The target is an NlpC/P60 domain-containing protein from unclassified Hyphomicrobiales, and the sequence used may be only one domain of it.

Target sequence: MWGGRSAFGLDCSGLVQTALAACGIAAPRDSDQQESALGTALPLDARLRRGDLLFWAGHVGIVEDEATLLHANAFAMEVAREPLPRALARIAEKTPLRSIKRLGI

Starting nanobody, the first reference, numbered sequentially along the chain: QVKLEESGGGLVQAGRSLRLSCAASEHTSGPLLIGWFRQAPGKERESVAVIVINVDGTSYADSVKGRFTISRDNAKKTLYLQMNSLKPEDTAVYYCAANRASRAGWTSWGQGTQVTVSS

This is the structural model for those sequences.
């Protein structure tokens, strides 16, 4: 989707950093630092909106719209768009959602 | 702690319908995910249908898509599975389950209700 200006093989936090940079927002490189520094934490049961950041241990994704999660596929080293309900259900099997961050833009 | 109790299973002829219910004990603030699983004899338990609370969205196994509908009634604290156009391969014990944000996997399970579809 976006990625024509990014290096091949973006990892998940690199994807977030690049997307925010395109909007003029500086973000740290690592997902742990992004989680601590970016946006306002929401309750884990909060209704998701476009632009929300979802954090798991060692992984981050962006809510592209209420139906789509945008994240980097570490296995294929590619940007991936996945149906949000399917992604959340699949990831929950392996690791809990750690935080939701909403940016003030 | 959430307690889950299924009902509505039974013997039904292929092509017919059943509606399963899952009553949840009091509260909590609510899970992130709630859903239905099934396990046929000698097979692994599989996901059938899931509601994702954060987006009020659903996810279905390919084998049931278009035939089954998951829904919930928050006032009654009840999860439903409407099963239409039932096939013999839908025969299984059906479980409702919930995932809490703070833990991996499905942490709360009902006792199961048997659904048997005869040809």
């Amino acid at each position: 989707m976006w990625g024509g200006r990014s290096a091949f093989g973006l990892d998940c936090s690199g994807l977030v950093q690049t997307a925010l940079a395109a909007c003029g927002i500086a973000a740290p490189r690592d997902s742990d630092q992004q989680e601590s520094a970016l946006g306002t934490a929401l309750p884990l049961d909060a209704r998701l909106r476009r632009g929300d950041l979802l954090f798991w241990a060692g992984h981050v994704g962006i809510v592209e719209d209420e139906a789509t999660l945008l994240h980097a596929n570490a296995f294929a080293m590619e940007v991936a768009r996945e149906p949000l309900p399917r992604a959340l259900a699949r990831i929950a099997e392996k690791t809990p959602l750690r935080s939701i961050k909403r940016l003030g833009i | 702690q959430v307690k889950l109790e299924e009902s509505g299973g039974g013997l039904v002829q292929a092509g017919r319908s059943l509606r399963l219910s899952c009553a949840a004990s009091e509260h909590t603030s609510g899970p992130l995910l709630i859903g239905w699983f099934r396990q046929a004899p000698g097979k692994e338990r599989e996901s059938v249908a899931v509601i994702v609370i954060n987006v009020d969205g659903t996810s279905y196994a390919d084998s049931v898509k278009g035939r089954f509908t998951i829904s919930r009634d928050n006032a009654k604290k009840t999860l439903y599975l409407q099963m239409n156009s039932l096939k013999p391969e839908d025969t299984a014990v059906y479980y409702c389950a919930a995932n809490r944000a703070s833990r991996a996997g499905w942490t709360s399970w009902g006792q199961g209700t048997q659904v048997t579809v005869s040809s």

Nothing here was measured in a laboratory: the structures and the effects of every substitution are computed predictions.

## Mutant 1: G57T with A104R

This mutant paired G57T in the CDR2 loop with A104R in the CDR3 loop, and it came out behind the reference in the prediction. In the reference, the binder's Gly57 made only slight contact with the target's Pro85, while its Ala104 sat against the target's Thr95. The model could not place Thr57 or Arg104 with confidence, so their new contacts are unknown. Both side chains are larger than the ones they replaced, but the contacts don't show which one hurt, or how. The reference stayed as it was.

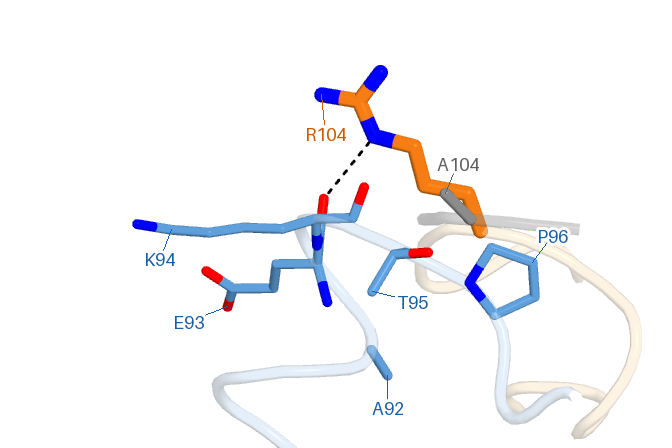
Close-up of A104R, with the old side chain in gray, the new one in orange and target residues Ala92, Glu93, Lys94, Thr95 and Pro96 in blue. Only one of the repeated predictions is pictured each time, with dashes for its possible hydrogen bonds; the text goes by what most predictions agree on, which may be fewer bonds.

## Mutant 2: V52I with G57E

V52I and G57E, both in CDR2, were together predicted to be strongly damaging. Val52 of the binder had rested on the target's Pro85 and Leu88, a nonpolar patch, and Gly57 lay at the edge of Pro85. Neither new side chain could be located reliably. V52I keeps the nonpolar character and adds a little bulk, whereas G57E puts a negative charge beside a proline that offers it no partner. That mismatch may have contributed, though the pair leaves the shares unresolved. The reference was kept.

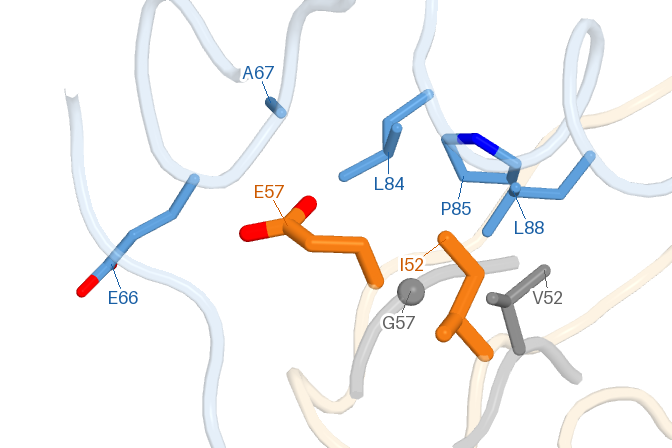
Close-up of V52I and G57E, with target residues Glu66, Ala67, Leu84, Pro85 and Leu88 drawn.

## Mutant 3: L33M with N54K

Here L33M in CDR1 was combined with N54K in CDR2, and the mutant was computed to be highly unfavorable. In the reference, Leu33 packed against the target's Ala89. Asn54 did more: its side chain hydrogen-bonded to the backbone of the target's Leu44 and Ala46, its own backbone paired with that of Leu48, and it also lay against Leu48. The prediction gave no dependable position for Met33 or Lys54. A long, charged Lys is probably a poor stand-in for a compact polar Asn in that network, but L33M may have contributed too. The reference did not change.

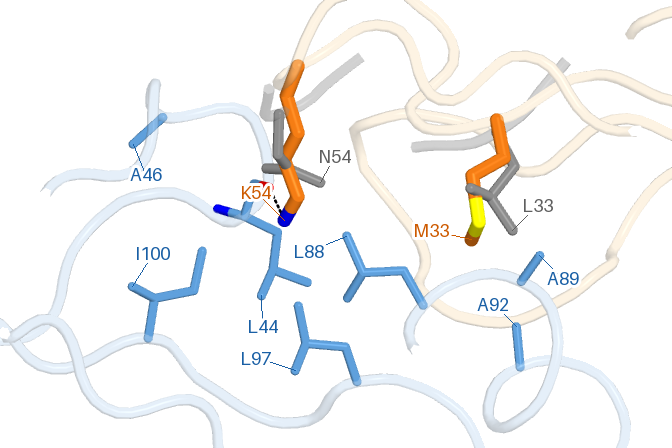
Close-up of N54K and L33M, with target residues Leu44, Ala46, Leu88, Ala89, Ala92, Leu97 and Ile100 drawn.

## Mutant 4: G57E with G105R

G57E returned, this time with G105R in CDR3, and the mutant fell far behind the reference in the prediction. Gly57 had only grazed the target's Pro85. Gly105 had a clearer role, with its backbone hydrogen-bonded to the backbone of the target's Ala92. Where Glu57 and Arg105 would settle could not be modelled with confidence. Gly has no side chain, so a bulky Arg may crowd the close approach at Ala92, although the effect of G57E cannot be separated out. The same reference went forward.

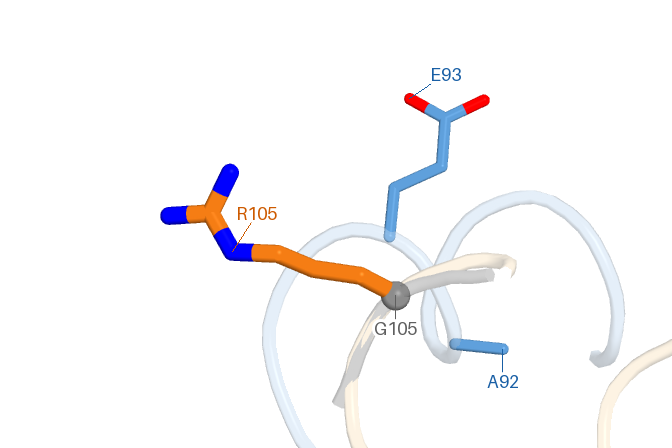
Close-up of G105R, with target residues Ala92 and Glu93 drawn.

## Mutant 5: L33Y with V55S

The substitutions were L33Y in CDR1 and V55S in CDR2, and together they were predicted to be severely damaging. Leu33 had packed on the target's Ala89, and Val55 had been buried against the target's Leu48 and Leu84. Neither Tyr33 nor Ser55 received a trustworthy placement. A plausible reason is that Ser is smaller and more polar than Val, so it offers less to two leucines. The larger Tyr may also have mattered; the contacts can't settle it. The reference was unchanged.

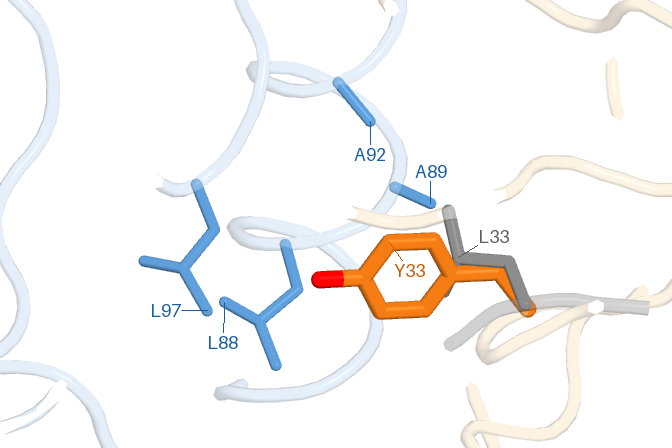
Close-up of L33Y, with target residues Leu88, Ala89, Ala92 and Leu97 drawn.

## Mutant 6: V52F with N99M

With V52F in CDR2 and N99M in CDR3, the mutant was computed to be unfavorable. Val52 had sat on the target's Pro85 and Leu88, and Asn99 had made only marginal contact with Ala92. The new side chains had no well-defined position in the model. Phe is nonpolar, like Val, so polarity is not the obvious problem at position 52; its size may be, if the space over Pro85 and Leu88 is limited. N99M remains a possible contributor. The reference held its place.

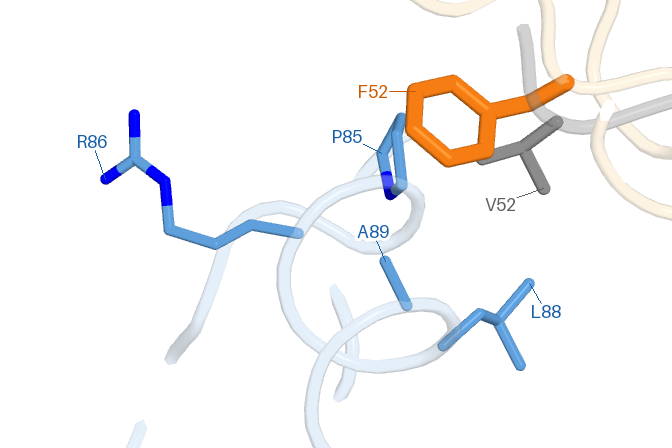
Close-up of V52F, with target residues Pro85, Arg86, Leu88 and Ala89 drawn.

## Mutant 7: V55N with R103F

V55N in CDR2 and R103F in CDR3 gave a mutant that ranked behind the reference in the prediction. Val55 had filled a nonpolar spot against the target's Leu48 and Leu84, whereas Arg103 only brushed Pro96. The model was not sure enough of Asn55 or Phe103 for their contacts to be read. Polar Asn is likely to suit the two leucines less well than Val does, but R103F was not tested separately. The reference carried on unaltered.

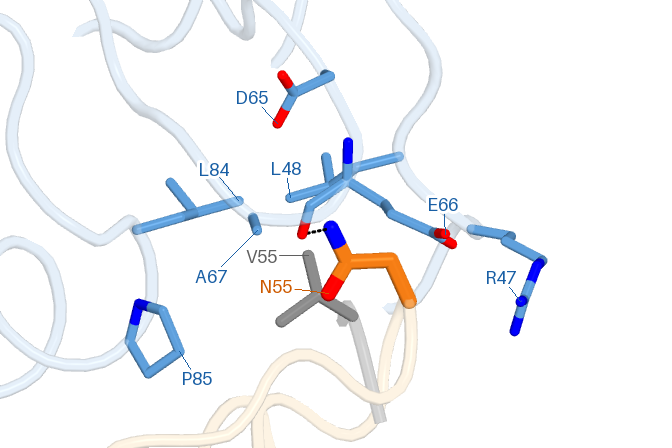
Close-up of V55N, with target residues Arg47, Leu48, Asp65, Glu66, Ala67, Leu84 and Pro85 drawn.

## Mutant 8: S29F with A101T

S29F in CDR1 plus A101T in CDR3 was predicted to be tolerated, level with the reference. Ser29 had lightly met the target's Asp45, and Ala101 had packed on Leu44. Neither Phe29 nor Thr101 kept a lasting contact with the target. Elsewhere, the binder's unchanged Val55 gained packing on Pro85. That gain may have offset the lost contact at Leu44, which would fit the flat result. With no advantage shown, the reference was retained.

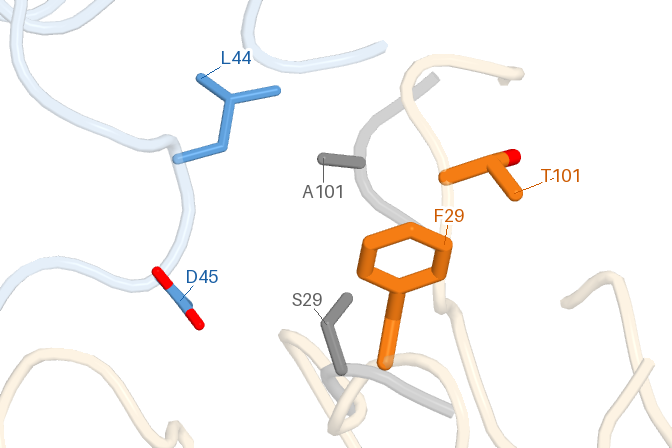
Close-up of A101T and S29F, with target residues Leu44 and Asp45 drawn.

## Mutant 9: L33S with N54L

L33S in CDR1 and N54L in CDR2 were together computed to be very unfavorable. These positions had supplied the packing of Leu33 on the target's Ala89 and the hydrogen bonds of Asn54 with Leu44, Ala46 and Leu48. No reliable arrangement emerged for either replacement. The pair in effect swaps the characters of the two sites: Ser is polar where Leu had packed, and Leu cannot hydrogen-bond through its side chain as Asn did. Either loss could plausibly hurt. The reference remained in place.

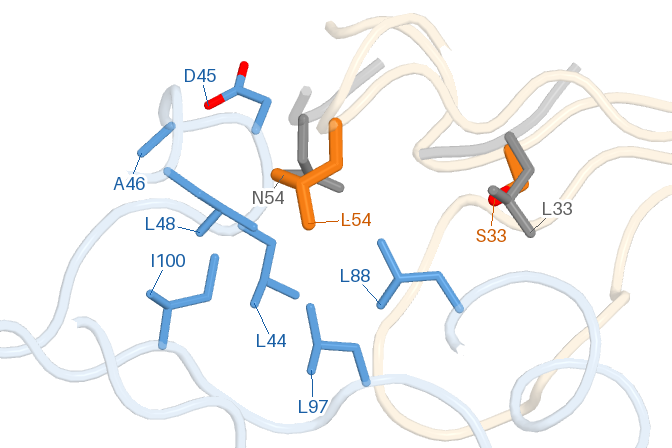
Close-up of N54L and L33S, with target residues Leu44, Asp45, Ala46, Leu48, Leu88, Leu97 and Ile100 drawn.

## Mutant 10: S102F with G105D

This CDR3 pair, S102F and G105D, was predicted to be damaging. Ser102 had made faint contact with the target's Pro96, while Gly105 had joined its backbone to that of Ala92 through a hydrogen bond. The poses of Phe102 and Asp105 were too uncertain to interpret. As with Arg at this site, Asp adds a side chain where Gly had none, and this may disturb the fit beside Ala92. S102F could share the blame. The reference was not replaced.

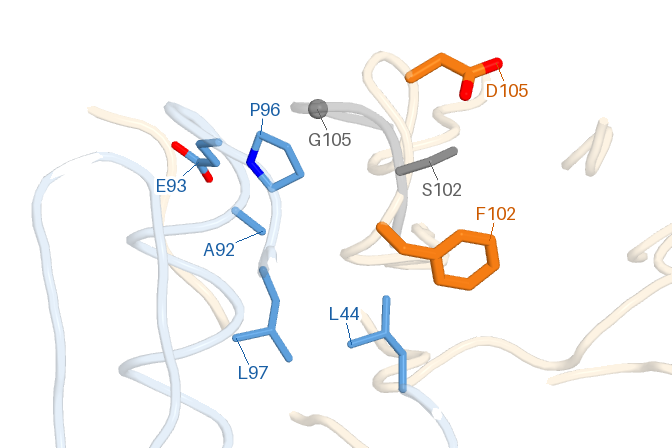
Close-up of S102F and G105D, with target residues Leu44, Ala92, Glu93, Pro96 and Leu97 drawn.

## Mutant 11: L32I with A104V

L32I in CDR1 and A104V in CDR3 left the prediction essentially where it was. Leu32 had lightly touched the target's Leu44 and Leu97; Ile32 packed on Asp45 instead. Ala104 had covered Thr95, and the larger Val104 spread over Lys94, Thr95 and Pro96. Meanwhile the binder's Ser59 lost its packing on Pro85. The wider contact at position 104 may have been balanced by that loss. The reference stayed the same.

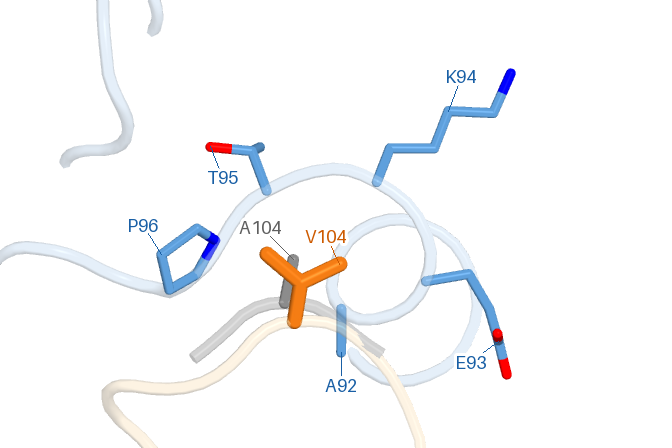
Close-up of A104V, with target residues Ala92, Glu93, Lys94, Thr95 and Pro96 drawn.

## Mutant 12: V55I with W106H

V55I in CDR2 and W106H in CDR3 put the mutant far behind in the prediction. Val55 had packed on the target's Leu48 and Leu84, and the Trp106 side chain had hydrogen-bonded to Glu93. Ile55 and His106 could not be positioned with any certainty. V55I is a mild change, still nonpolar and only slightly larger. His has a smaller ring than Trp and may not have preserved the link to Glu93, but the pair does not prove that. The reference was left alone.

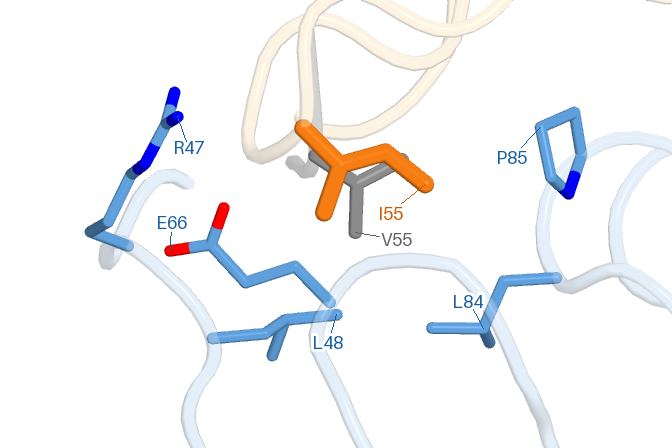
Close-up of V55I, with target residues Arg47, Leu48, Glu66, Leu84 and Pro85 drawn.

## Mutant 13: G57A with G105L

G57A in CDR2 together with G105L in CDR3 was computed to be unfavorable. Gly57 had barely reached the target's Pro85, and Gly105 had held its backbone hydrogen bond with Ala92. The model offered no firm placement for Ala57 or Leu105. Leu is uncharged, so charge can't be the objection at position 105 here; added bulk is the simpler inference. How much G57A mattered is unknown. The reference was still the design to beat.

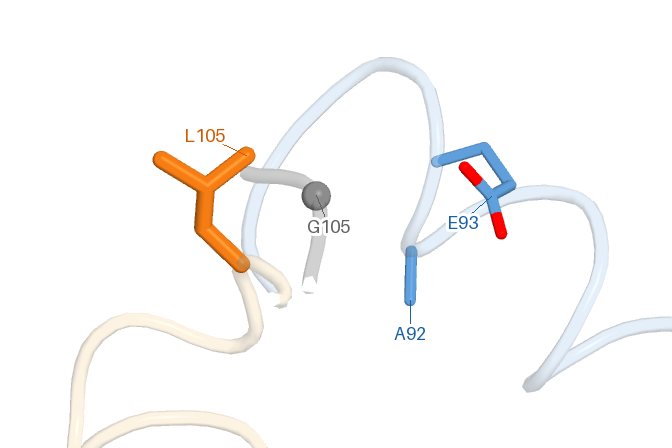
Close-up of G105L, with the variant laid onto the earlier design's pose and target residues Ala92 and Glu93 drawn.

## Mutant 14: D56R with G57K

Two neighboring CDR2 substitutions, D56R and G57K, came out behind in the prediction. Asp56 had lightly touched the target's Arg47, a pairing of opposite charges, and Gly57 had skirted Pro85. Confidence was too low to say where Arg56 and Lys57 would go. D56R turns attraction into likely repulsion at Arg47, which may explain part of the result, while G57K sets another charge near a nonpolar proline. The reference stood.

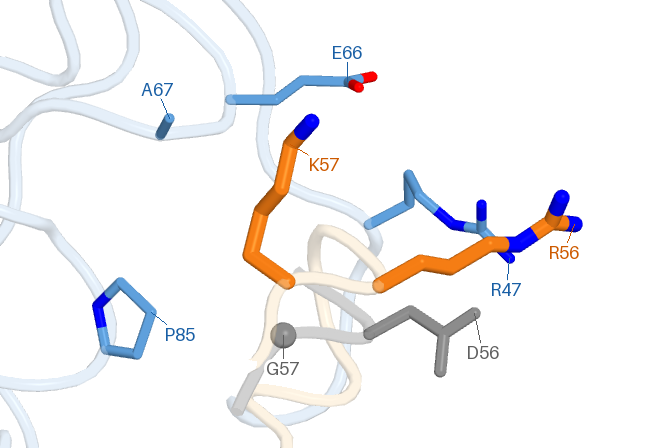
Close-up of G57K and D56R, with target residues Arg47, Glu66, Ala67 and Pro85 drawn.

## Mutant 15: P31I with G57T

P31I in CDR1 and G57T in CDR2 were together predicted to be advantageous, and this mutant became the new reference. Pro31 had no steady target contact, and Ile31 only skimmed Asp45. Thr57 packed on Pro85, which Gly57 had hardly touched. Around them, Gly30 gained a backbone hydrogen bond to Asp45, Leu33 reached Ala92 and Val55 reached Pro85, while Ser59 gave up Pro85. Thr's small extra surface probably helped at Pro85. Still, G57T had also been part of a losing pair, so the gain belongs to the combination.

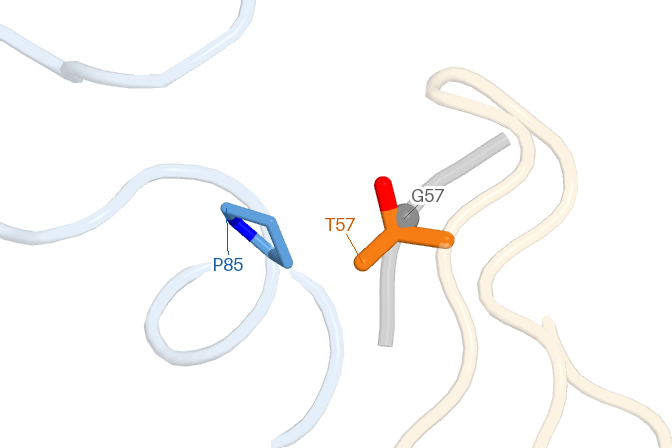
Close-up of G57T, with target residue Pro85 drawn.

## Mutant 16: N54S with A104R

N54S in CDR2 and A104R in CDR3, built on the new reference, came out ahead in the prediction and took over as the reference. Asn54 had bonded with Leu44, Ala46 and Leu48. Ser54 kept a side-chain hydrogen bond to the backbone of Ala46 and gained a backbone one to Arg47. Ala104 had packed on Lys94 and Thr95; Arg104 hydrogen-bonded to the backbone of Glu93 and lay along Glu93 and Lys94. Leu32 and Leu33 now packed on Leu88 and Val52 on Leu84, while Leu33 lost Ala92 and Val55 lost Leu84 and Pro85. Arg's positive charge probably suits Glu93, but neither substitution was isolated.

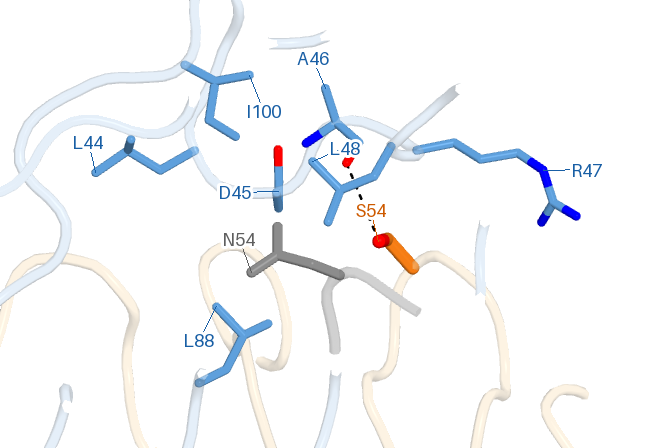
Close-up of N54S, with target residues Leu44, Asp45, Ala46, Arg47, Leu48, Leu88 and Ile100 drawn.

## Mutant 17: T57I with R103E

T57I in CDR2 and R103E in CDR3 were together predicted to be severely damaging. In the reference, the Thr57 side chain hydrogen-bonded to the backbone of the target's Glu66 and packed on Glu66, Ala67 and Pro85. Ile57 still covered Ala67 and Pro85 but lost the hydrogen bond, which a nonpolar side chain cannot make. That loss is a likely factor. Position 103 grazed Pro96 both before and after, so its contacts explain little. The reference was kept.

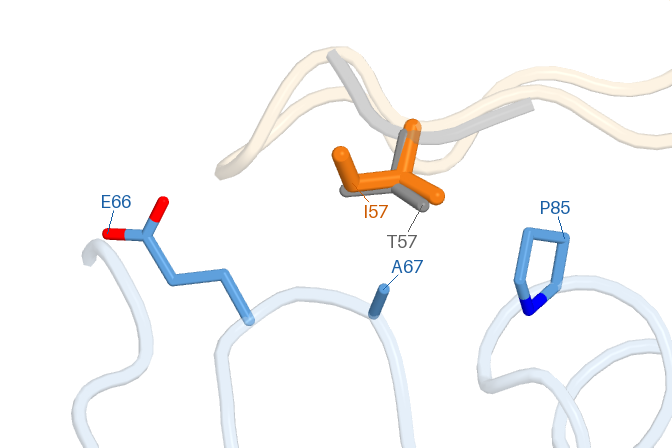
Close-up of T57I, with target residues Glu66, Ala67 and Pro85 drawn.

## Mutant 18: S102D with R103N

S102D and R103N, side by side in CDR3, were predicted to be tolerated, with no real change from the reference. Ser102 had lightly touched the target's Leu44, Pro96 and Leu97, and Asp102 did the same. Arg103 and Asn103 each made only glancing contact with Pro96. Such slight contacts at the rim probably leave little to gain or lose. The reference was not displaced.

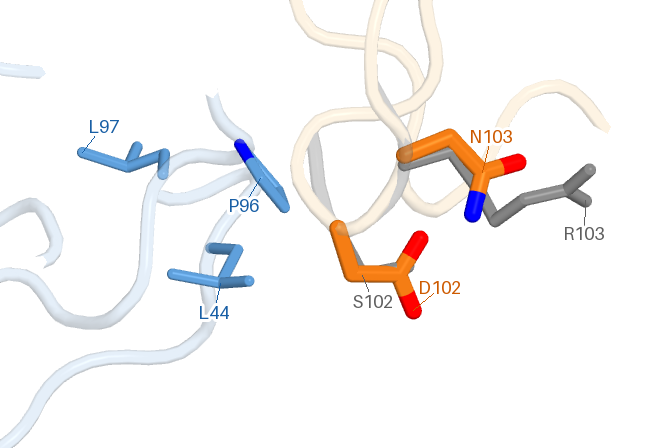
Close-up of S102D and R103N, with target residues Leu44, Pro96 and Leu97 drawn.

## Mutant 19: L32Y with S54M

L32Y in CDR1 and S54M in CDR2 were computed to be highly unfavorable as a pair. Leu32 had packed on the target's Leu88, and Ser54 had hydrogen-bonded to the backbone of Ala46 through its side chain and to Arg47 through its backbone. Neither Tyr32 nor Met54 had a pose worth trusting. Met cannot replace the side-chain hydrogen bond of Ser, a probable cost, though the bulkier Tyr32 may also have done harm. The reference remained the design from N54S with A104R.

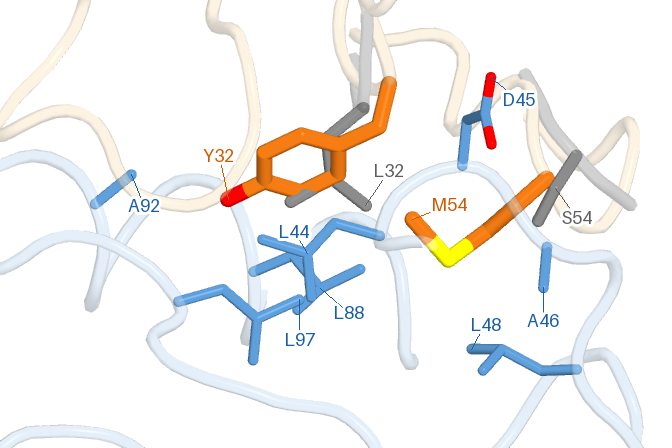
Close-up of S54M and L32Y, with target residues Leu44, Asp45, Ala46, Leu48, Leu88, Ala92 and Leu97 drawn.

## The best design and what this target wants

The overall best was the mutant that added N54S and A104R to P31I and G57T. It was predicted to be far better than the starting nanobody, with moderate confidence in its interface.

Final sequence: QVKLEESGGGLVQAGRSLRLSCAASEHTSGILLIGWFRQAPGKERESVAVIVISVDTTSYADSVKGRFTISRDNAKKTLYLQMNSLKPEDTAVYYCAANRASRRGWTSWGQGTQVTVSS

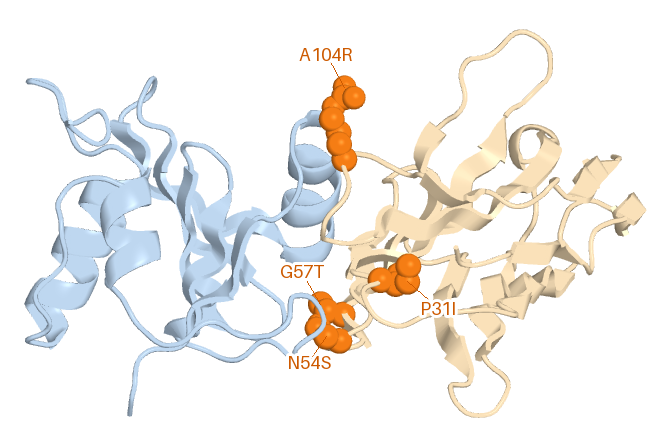
The whole final complex, with the target in pale blue, the binder in pale orange and the side chains that differ from the start as orange spheres.

The predictions favor a nonpolar center. Leu32, Leu33, Val52 and Val55 of the binder cover the target's Leu48, Leu84, Pro85, Leu88 and Ala89. Every pair that altered Leu33, Val52 or Val55 lost ground, even with nonpolar replacements, so keeping these residues is the safer choice. Leu32 is less clear, since Ile was tolerated in one pair.

Position 54 appears to need a small polar side chain that can bond to the target's backbone around Ala46: Ser was in a winning pair, while Lys, Leu and Met were all in heavily losing ones. Position 57 seems to suit Thr, which both packs on Pro85 and bonds to Glu66, though Thr did lose once alongside A104R. Glu, Lys, Ala and Ile there all appeared in losing pairs.

In CDR3, Gly105 is best left without a side chain, as Arg, Asp and Leu all came with losses. Trp106 is worth keeping for its bond to Glu93, on the evidence of one pair. Arg at position 104 fits beside Glu93 in the best design, but it failed in an earlier pairing, so its value may depend on its surroundings. Positions 102 and 103 touch only the rim and offer little, though some changes there came with losses.

What to avoid, then, is charge against Pro85, positive charge facing Arg47, and bulk at Gly105. Because the substitutions came in pairs, each of these lessons is an inference to be tested one change at a time.